Target, an archaeal FeoA family protein: MRRLHELKPGTKAIVLDVEGNTTLKRKLLGMGLTRGAEVRIVRNAPLKDPMEIEVRRYRLTLRKAEAEKVIVEVRE

Starting design, an antibody Fv: VH: QVQLQESGPGLVKPSQTLSLTCSFSGFSLSTSVIAVGWIRQPSGKGLEWLAYILGRDYKKYNPSLKSRLTISKDTSKNQVSLKITSVTAADTAVYFCARSNFGRDIYWGQGTLVTVSS VL: DIQMTQSTSSLSASVGDRVTITCRASQRIDPILAWYQQKPGKAVKLLIYYASNLQSGVPSRFSGSGSGTDYTLTISSLQQEDFATYFCQQQFDTPYTFGQGTKLEIK

The predicted pose of the binder on its target:
Amino acid sequence: MRRLHELKPGTKAIVLDVEGNTTLKRKLLGMGLTRGAEVRIVRNAPLKDPMEIEVRRYRLTLRKAEAEKVIVEVRE
Amino acid sequence: QVQLQESGPGLVKPSQTLSLTCSFSGFSLSTSVIAVGWIRQPSGKGLEWLAYILGRDYKKYNPSLKSRLTISKDTSKNQVSLKITSVTAADTAVYFCARSNFGRDIYWGQGTLVTVSS
Amino acid sequence: DIQMTQSTSSLSASVGDRVTITCRASQRIDPILAWYQQKPGKAVKLLIYYASNLQSGVPSRFSGSGSGTDYTLTISSLQQEDFATYFCQQQFDTPYTFGQGTKLEIK
């Protein structure tokens, strides 16, 4: 069980939960990072911030501080 | 199919620790995605969510009760346990366990009454 | 905490009536809300998940709707077995709070 920011490009995972304050939670859940959502890491910037992920065939860019709040289970 | 049954002490004295067990069948907590949790209902009052646990020991607690709650599992026995320390009369309630698959297919046990009394 | 309010605590109706029960959240919870039915001596039963999805095995006379802060449970033609207490729960943020319940009684 990992946090989303720890994953390398090409990794697939399932969202288990989202932590953080209410504003951040509403943002992340509204972007589709709900419990049970499947995600794939597309790329990281050179300094690991930001990162790009794929959720249900569209791509999102997340700051490290945001990705740290997404709890995942690695699938592959 | 999916069944859950709560067991508890019935009567607990104030300041003691309340221990509850949820025994279940029809599913396993060996996967990290199925949750089992606890809800309580004081007599004539609303429902209060207490905690849940996933198959990989990811846990969440009601923040107002967090310091008094411990949730744990025994995957081989198909059991989830809840402990509530330093109980008072306010902890008198029917205690339910429930299973959830990402907010879908939620099944509850029948509940077990716990009374906190001298 | 997110407060869930069911403005009606008790509701009287007759078999065959259309019944609507409401639930209001103190902030937006879109759309992570469940509806439950509770009867004495029976396990609580999930009716609706994610505001509008009918749980398997639940009769089609039950439906859910709403978004943001305002949600409803509708029973299109009330049956004898539907007299029970109904409550909503938000699953957006911890603690996952419940409405206080609406008791549906025979008129």

The starting design covers a mixed surface of the target: acidic Asp17, Glu19 and Glu73, the loop residues Met1 and Arg35, neighboring Gly36, and a helix bearing Lys25, Arg26 and Leu29. The heavy chain (HC) faces the acidic side and the light chain (LC) faces the helix.

Binder residues are marked HC or LC, and unmarked residues belong to the target. Numbering runs sequentially along each chain, not by an antibody scheme. All structures and binding effects here are computed predictions, not laboratory measurements.

## Step 1: LC Y96S

As a variant of the starting design, LC Y96S is a weaker predicted binder. LC Tyr96, in CDR-L3, only grazes Arg35, yet with serine the complex cannot be placed reliably. The ring may fill space or support the loop more than its slight contact suggests. Tyrosine stays.

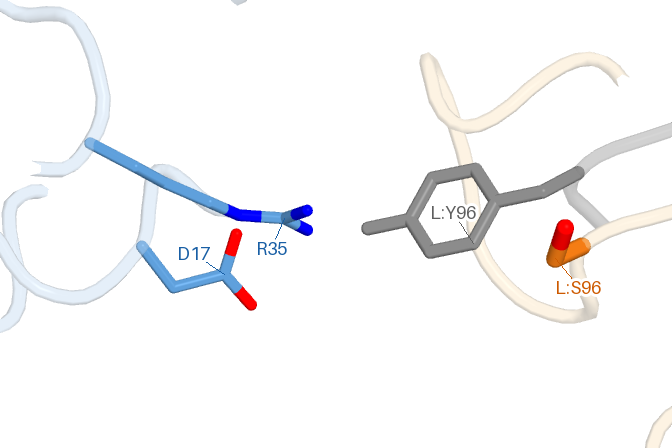
LC Y96S beside Asp17 and Arg35, with the old side chain gray, the new one orange and target residues blue. Only one of the repeated predictions is pictured each time, with dashes for its possible hydrogen bonds; the description keeps to bonds found in a majority of the models.

## Step 2: LC F92R

According to the prediction, LC F92R makes the binder worse at holding the target. LC Phe92 in CDR-L3 rests against Leu29, while the variant has no dependable pose. Arginine probably gives up a hydrophobic contact and brings positive charge to an already basic helix. The change is dropped.

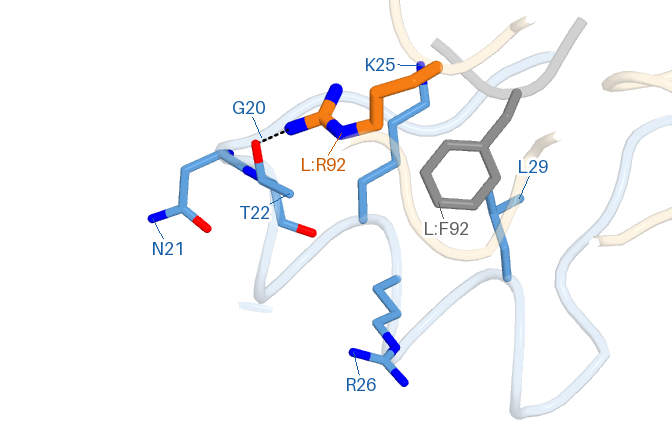
LC F92R near Lys25, Arg26 and Leu29.

## Step 3: HC Y58T

When HC Y58T is introduced, the modelled complex is far weaker. HC Tyr58 in CDR-H2 lies against Met1 and Asp17 and hydrogen bonds to Asp17 and Glu19. Threonine is presumably too short to span this patch, although its pose is too uncertain to confirm that. The starting design stands.

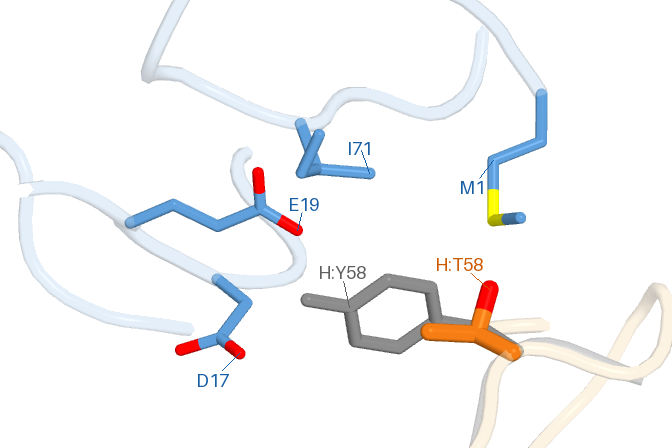
HC Y58T laid onto the earlier pose, with Met1, Asp17, Glu19 and Ile71.

## Step 4: HC A35E

HC A35E is likely to be highly beneficial for binding. HC Ala35 in CDR-H1 has no steady contact, whereas glutamate reaches Arg35 and forms a salt bridge, the probable source of the gain. HC Val33 also settles against Ile14, and HC Tyr58 against Leu16. HC Arg56 trades its salt bridge with Glu73 for a backbone hydrogen bond. This becomes the best design so far.

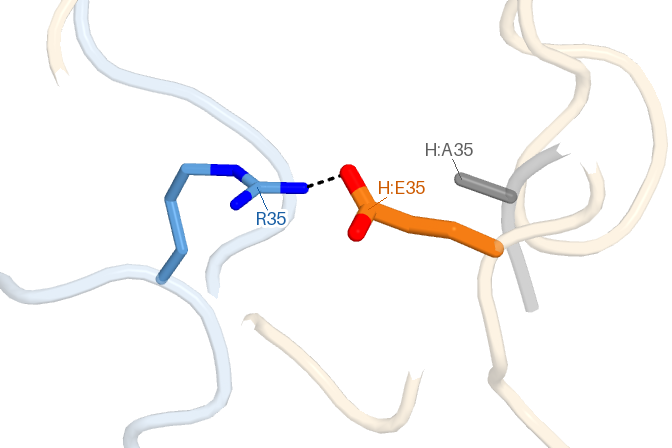
HC A35E with Arg35.

## Step 5: LC P31G + Y50E + Y96W

Relative to the best design so far, LC P31G + Y50E + Y96W seems to favor complex formation in the model. LC positions 31 and 50 make no lasting contact before or after. LC Trp96 lies against Arg35, which tyrosine only brushed. A broad indole suits the flat, positive end of arginine, but its contribution is not separated from the other two changes. All three carry forward.

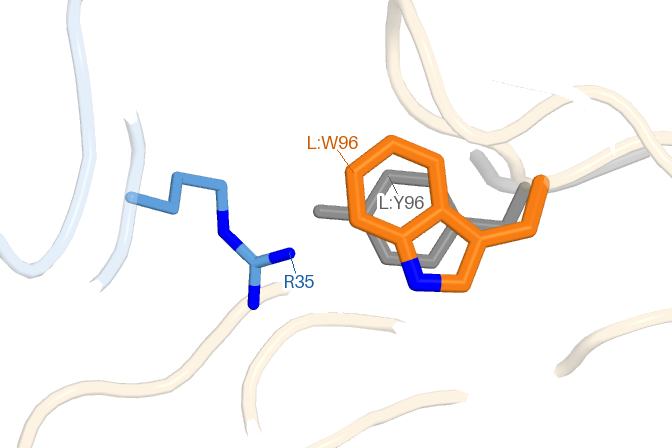
LC Y96W with Arg35.

## Step 6: HC K60H + LC I29M + LC F92E

Given HC K60H + LC I29M + LC F92E, predicted binding drops sharply. The salt bridge from HC Lys60 to Asp17 fades to a faint touch with the shorter, mostly neutral histidine. LC Met29 loses a marginal contact with Arg26. LC Glu92 keeps neither the phenylalanine's packing on Lys25 and Arg26 nor its backbone hydrogen bond to Lys25, and LC Arg28 loses its backbone bond to Arg26.

Complementary charge apparently cannot replace the ring at LC position 92, though the losses on the two chains cannot be separated. None of these changes is kept.

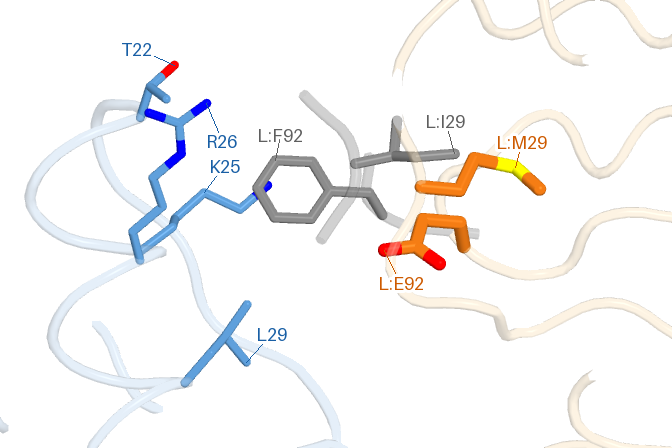
LC F92E + I29M near Thr22, Lys25, Arg26 and Leu29.

## Step 7: HC R56Y + HC F102W + LC R28E

The variant HC R56Y + HC F102W + LC R28E is a much weaker predicted binder. HC Tyr56 packs against Leu16 and Glu73 in place of a backbone hydrogen bond, and LC Glu28 turns a like-charge approach to Arg26 into a salt bridge. In CDR-H3, HC Phe102 covers Ile14, Leu16, Arg35 and Gly36. Tryptophan retains only Arg35 of these and meets Val18, Lys25, Leu29 and Thr34 instead.

The pose shifts, bringing HC Val33 and HC Tyr52 to Arg35. The new contacts look attractive individually but may not repay the loss of the original fit. The set is discarded.

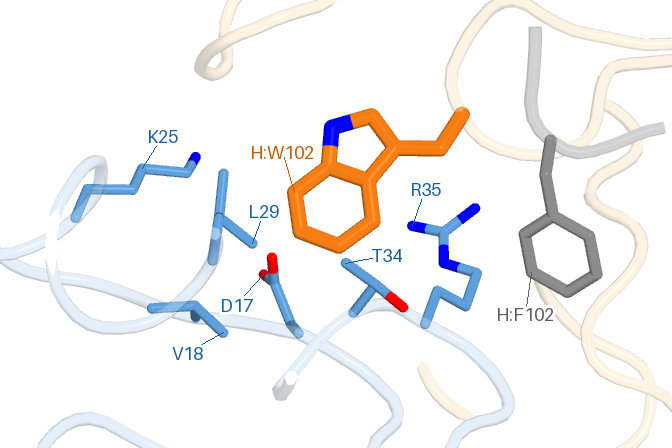
HC F102W, with the old binder laid onto the new pose, among Val18, Lys25, Leu29, Thr34 and Arg35.

## Step 8: LC G31E

According to the prediction, LC G31E makes the binder no better or worse at holding the target. Neither residue at this CDR-L1 position engages the target steadily, so the added charge seems to have no partner. Glycine stays.

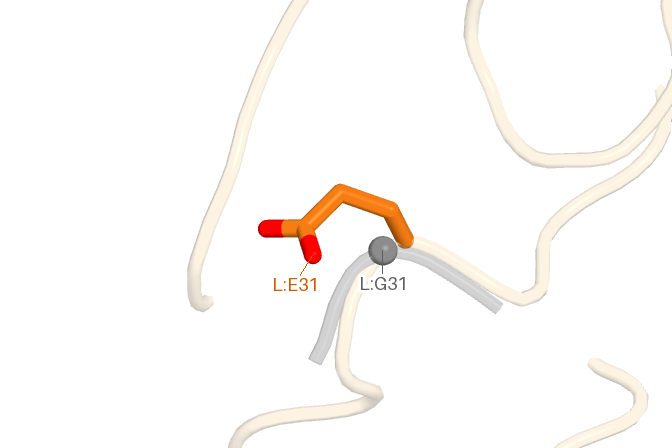
LC G31E, with no target residue near enough to draw.

## Step 9: HC R56M

With HC R56M, the computed complex is far weaker. Methionine gives up the backbone hydrogen bond to Glu73 and lies against Met1 and Leu16. The pose moves: HC Tyr58 leaves Leu16, and HC Lys60 approaches the like-charged Lys25. Arg26 gains a hydrogen bond from LC Gln27 but loses its backbone bond with LC Arg28 and its salt bridge with LC Asp30. A hydrophobic side chain here may draw the binder out of register. Arginine is retained.

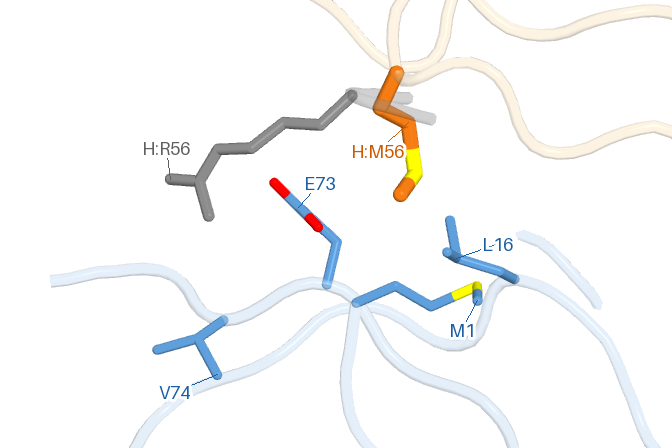
HC R56M near Met1, Leu16, Glu73 and Val74.

## Step 10: HC Y52F

HC Y52F is expected to be neutral for binding. HC Tyr52 in CDR-H2 only skims Asp17 and Arg35, and phenylalanine makes no steady contact, so the hydroxyl appears to contribute little. The best design so far is unchanged.

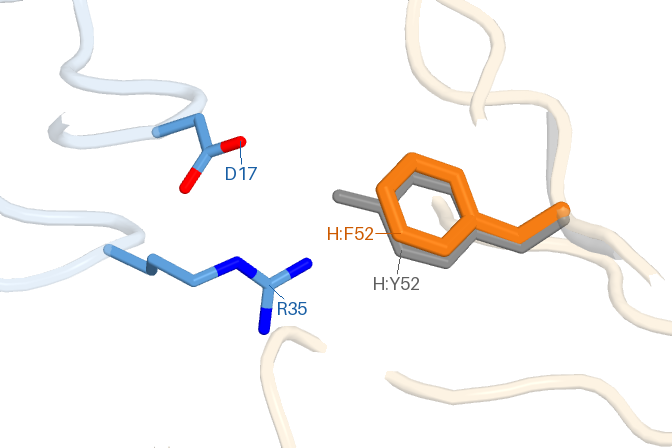
HC Y52F beside Asp17 and Arg35.

## Step 11: HC L54V

HC L54V is predicted to favor complex formation. Both side chains at this CDR-H2 position rest on Leu16, and the only new contact is a backbone hydrogen bond from LC Gln91 to Arg35. The smaller valine may let the Fv seat more snugly, but the local contacts do not explain the gain. The change carries forward.

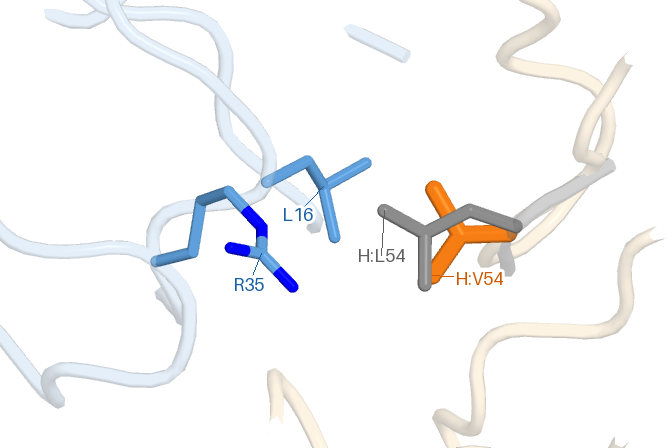
HC L54V with Leu16 and Arg35.

## Step 12: HC F102Q

Predicted binding drops with HC F102Q. Glutamine still touches Arg35 and Gly36 and adds a hydrogen bond to the Gly36 backbone, but it abandons Ile14 and Leu16. HC Tyr58 also leaves Leu16 while gaining a bond to Glu19, and LC Gln91 swaps its backbone bond to Arg35 for another hydrogen bond there. Extra polar contacts seem a poor exchange for covering the hydrophobic patch. Phenylalanine stays.

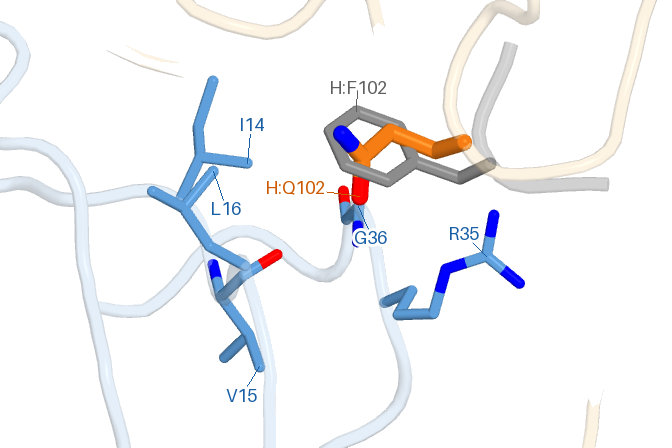
HC F102Q near Ile14, Leu16, Arg35 and Gly36.

## Step 13: HC Y52I + V54I + Y58F

HC Y52I + V54I + Y58F gives an about equally effective binder in the model. HC Ile52 loses only marginal contacts, and HC Ile54 still meets Leu16. HC Phe58 keeps the packing on Met1, Leu16, Asp17 and Ile71 without the hydrogen bond to Asp17. HC Val33 gains contact with Glu73, while LC Gln91 loses its backbone bond to Arg35.

Together with step 3, this suggests that the ring at HC position 58 matters more than the hydroxyl, although the changes could offset one another. They are not adopted.

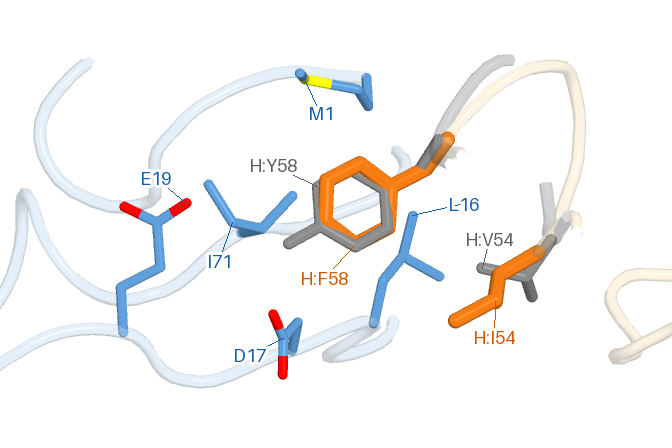
HC Y58F + V54I with Met1, Leu16, Asp17, Glu19 and Ile71.

## Step 14: HC R56N + HC G103N + LC D93E

According to the prediction, HC R56N + HC G103N + LC D93E makes the binder much worse at holding the target. HC Asn56 hydrogen bonds to Glu73, and HC Asn103 bonds to Arg35, which glycine scarcely reached. However, LC Glu93 loses the aspartate's salt bridge to Lys25 despite having the same charge. HC Val33 leaves Ile14, and HC Val54 and HC Tyr58 leave Leu16. These losses plausibly outweigh the new bonds, with no single change identifiable as the cause. All three are dropped.

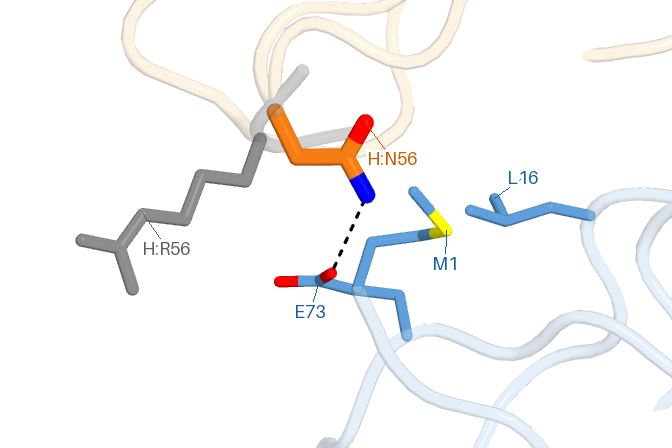
HC R56N near Met1, Leu16 and Glu73.

## Step 15: HC V54A + Y58Q + F102Y

When HC V54A + Y58Q + F102Y is introduced, the predicted complex is far weaker. All three original residues touch Leu16, and each replacement is smaller or more polar. Poorer hydrophobic cover is a reasonable inference, but there is no trustworthy pose to inspect. The changes are not kept.

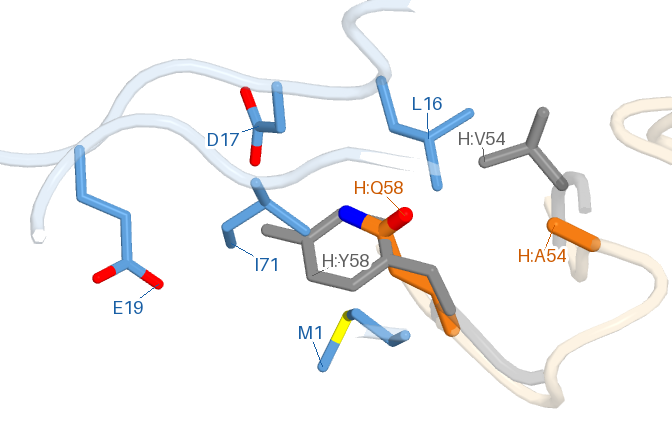
HC Y58Q + V54A with Met1, Leu16, Asp17, Glu19 and Ile71.

## The resulting design

The best design overall comes from step 11 and carries HC A35E + L54V and LC P31G + Y50E + Y96W. It is predicted to bind far better than the start, with a confidently modelled interface.

Final sequence: VH: QVQLQESGPGLVKPSQTLSLTCSFSGFSLSTSVIEVGWIRQPSGKGLEWLAYIVGRDYKKYNPSLKSRLTISKDTSKNQVSLKITSVTAADTAVYFCARSNFGRDIYWGQGTLVTVSS VL: DIQMTQSTSSLSASVGDRVTITCRASQRIDGILAWYQQKPGKAVKLLIYEASNLQSGVPSRFSGSGSGTDYTLTISSLQQEDFATYFCQQQFDTPWTFGQGTKLEIK

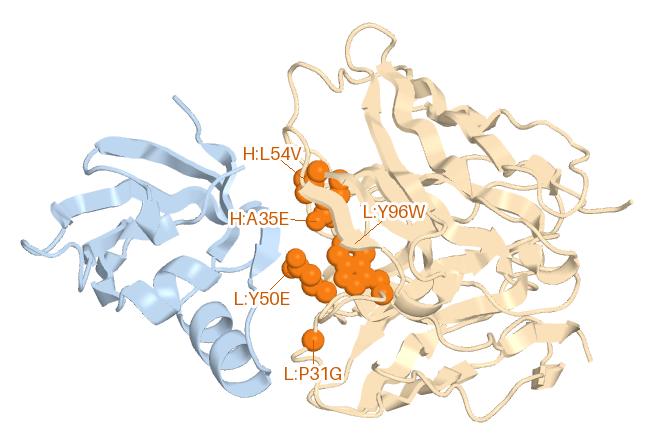
The final complex, with the target pale blue, the binder pale orange and side chains that differ from the start as orange spheres.

## What this target wants

The predictions favor hydrophobic cover over Ile14 and Leu16, supplied by phenylalanine at HC 102, an aromatic ring at HC 58 and compact valines at HC 33 and 54. Arg35 is best served by glutamate at HC 35, the clearest single gain, and an aromatic at LC 96, where tryptophan is tested only in combination.

Around that core, the preferred designs pair HC Lys60 with Asp17 and keep HC Arg56 beside Glu73. On the helix, they place LC Asp93 at Lys25, LC Asp30 at Arg26 and the LC Phe92 ring against Arg26 and Leu29. LC 31 and HC 52 appear more tolerant.

The predictions argue against removing the rings at HC 58, HC 102, LC 92 or LC 96, and against a hydrophobic residue at HC 56. They also disfavor new hydrogen bonds or salt bridges that come with a shifted pose or an uncovered Leu16.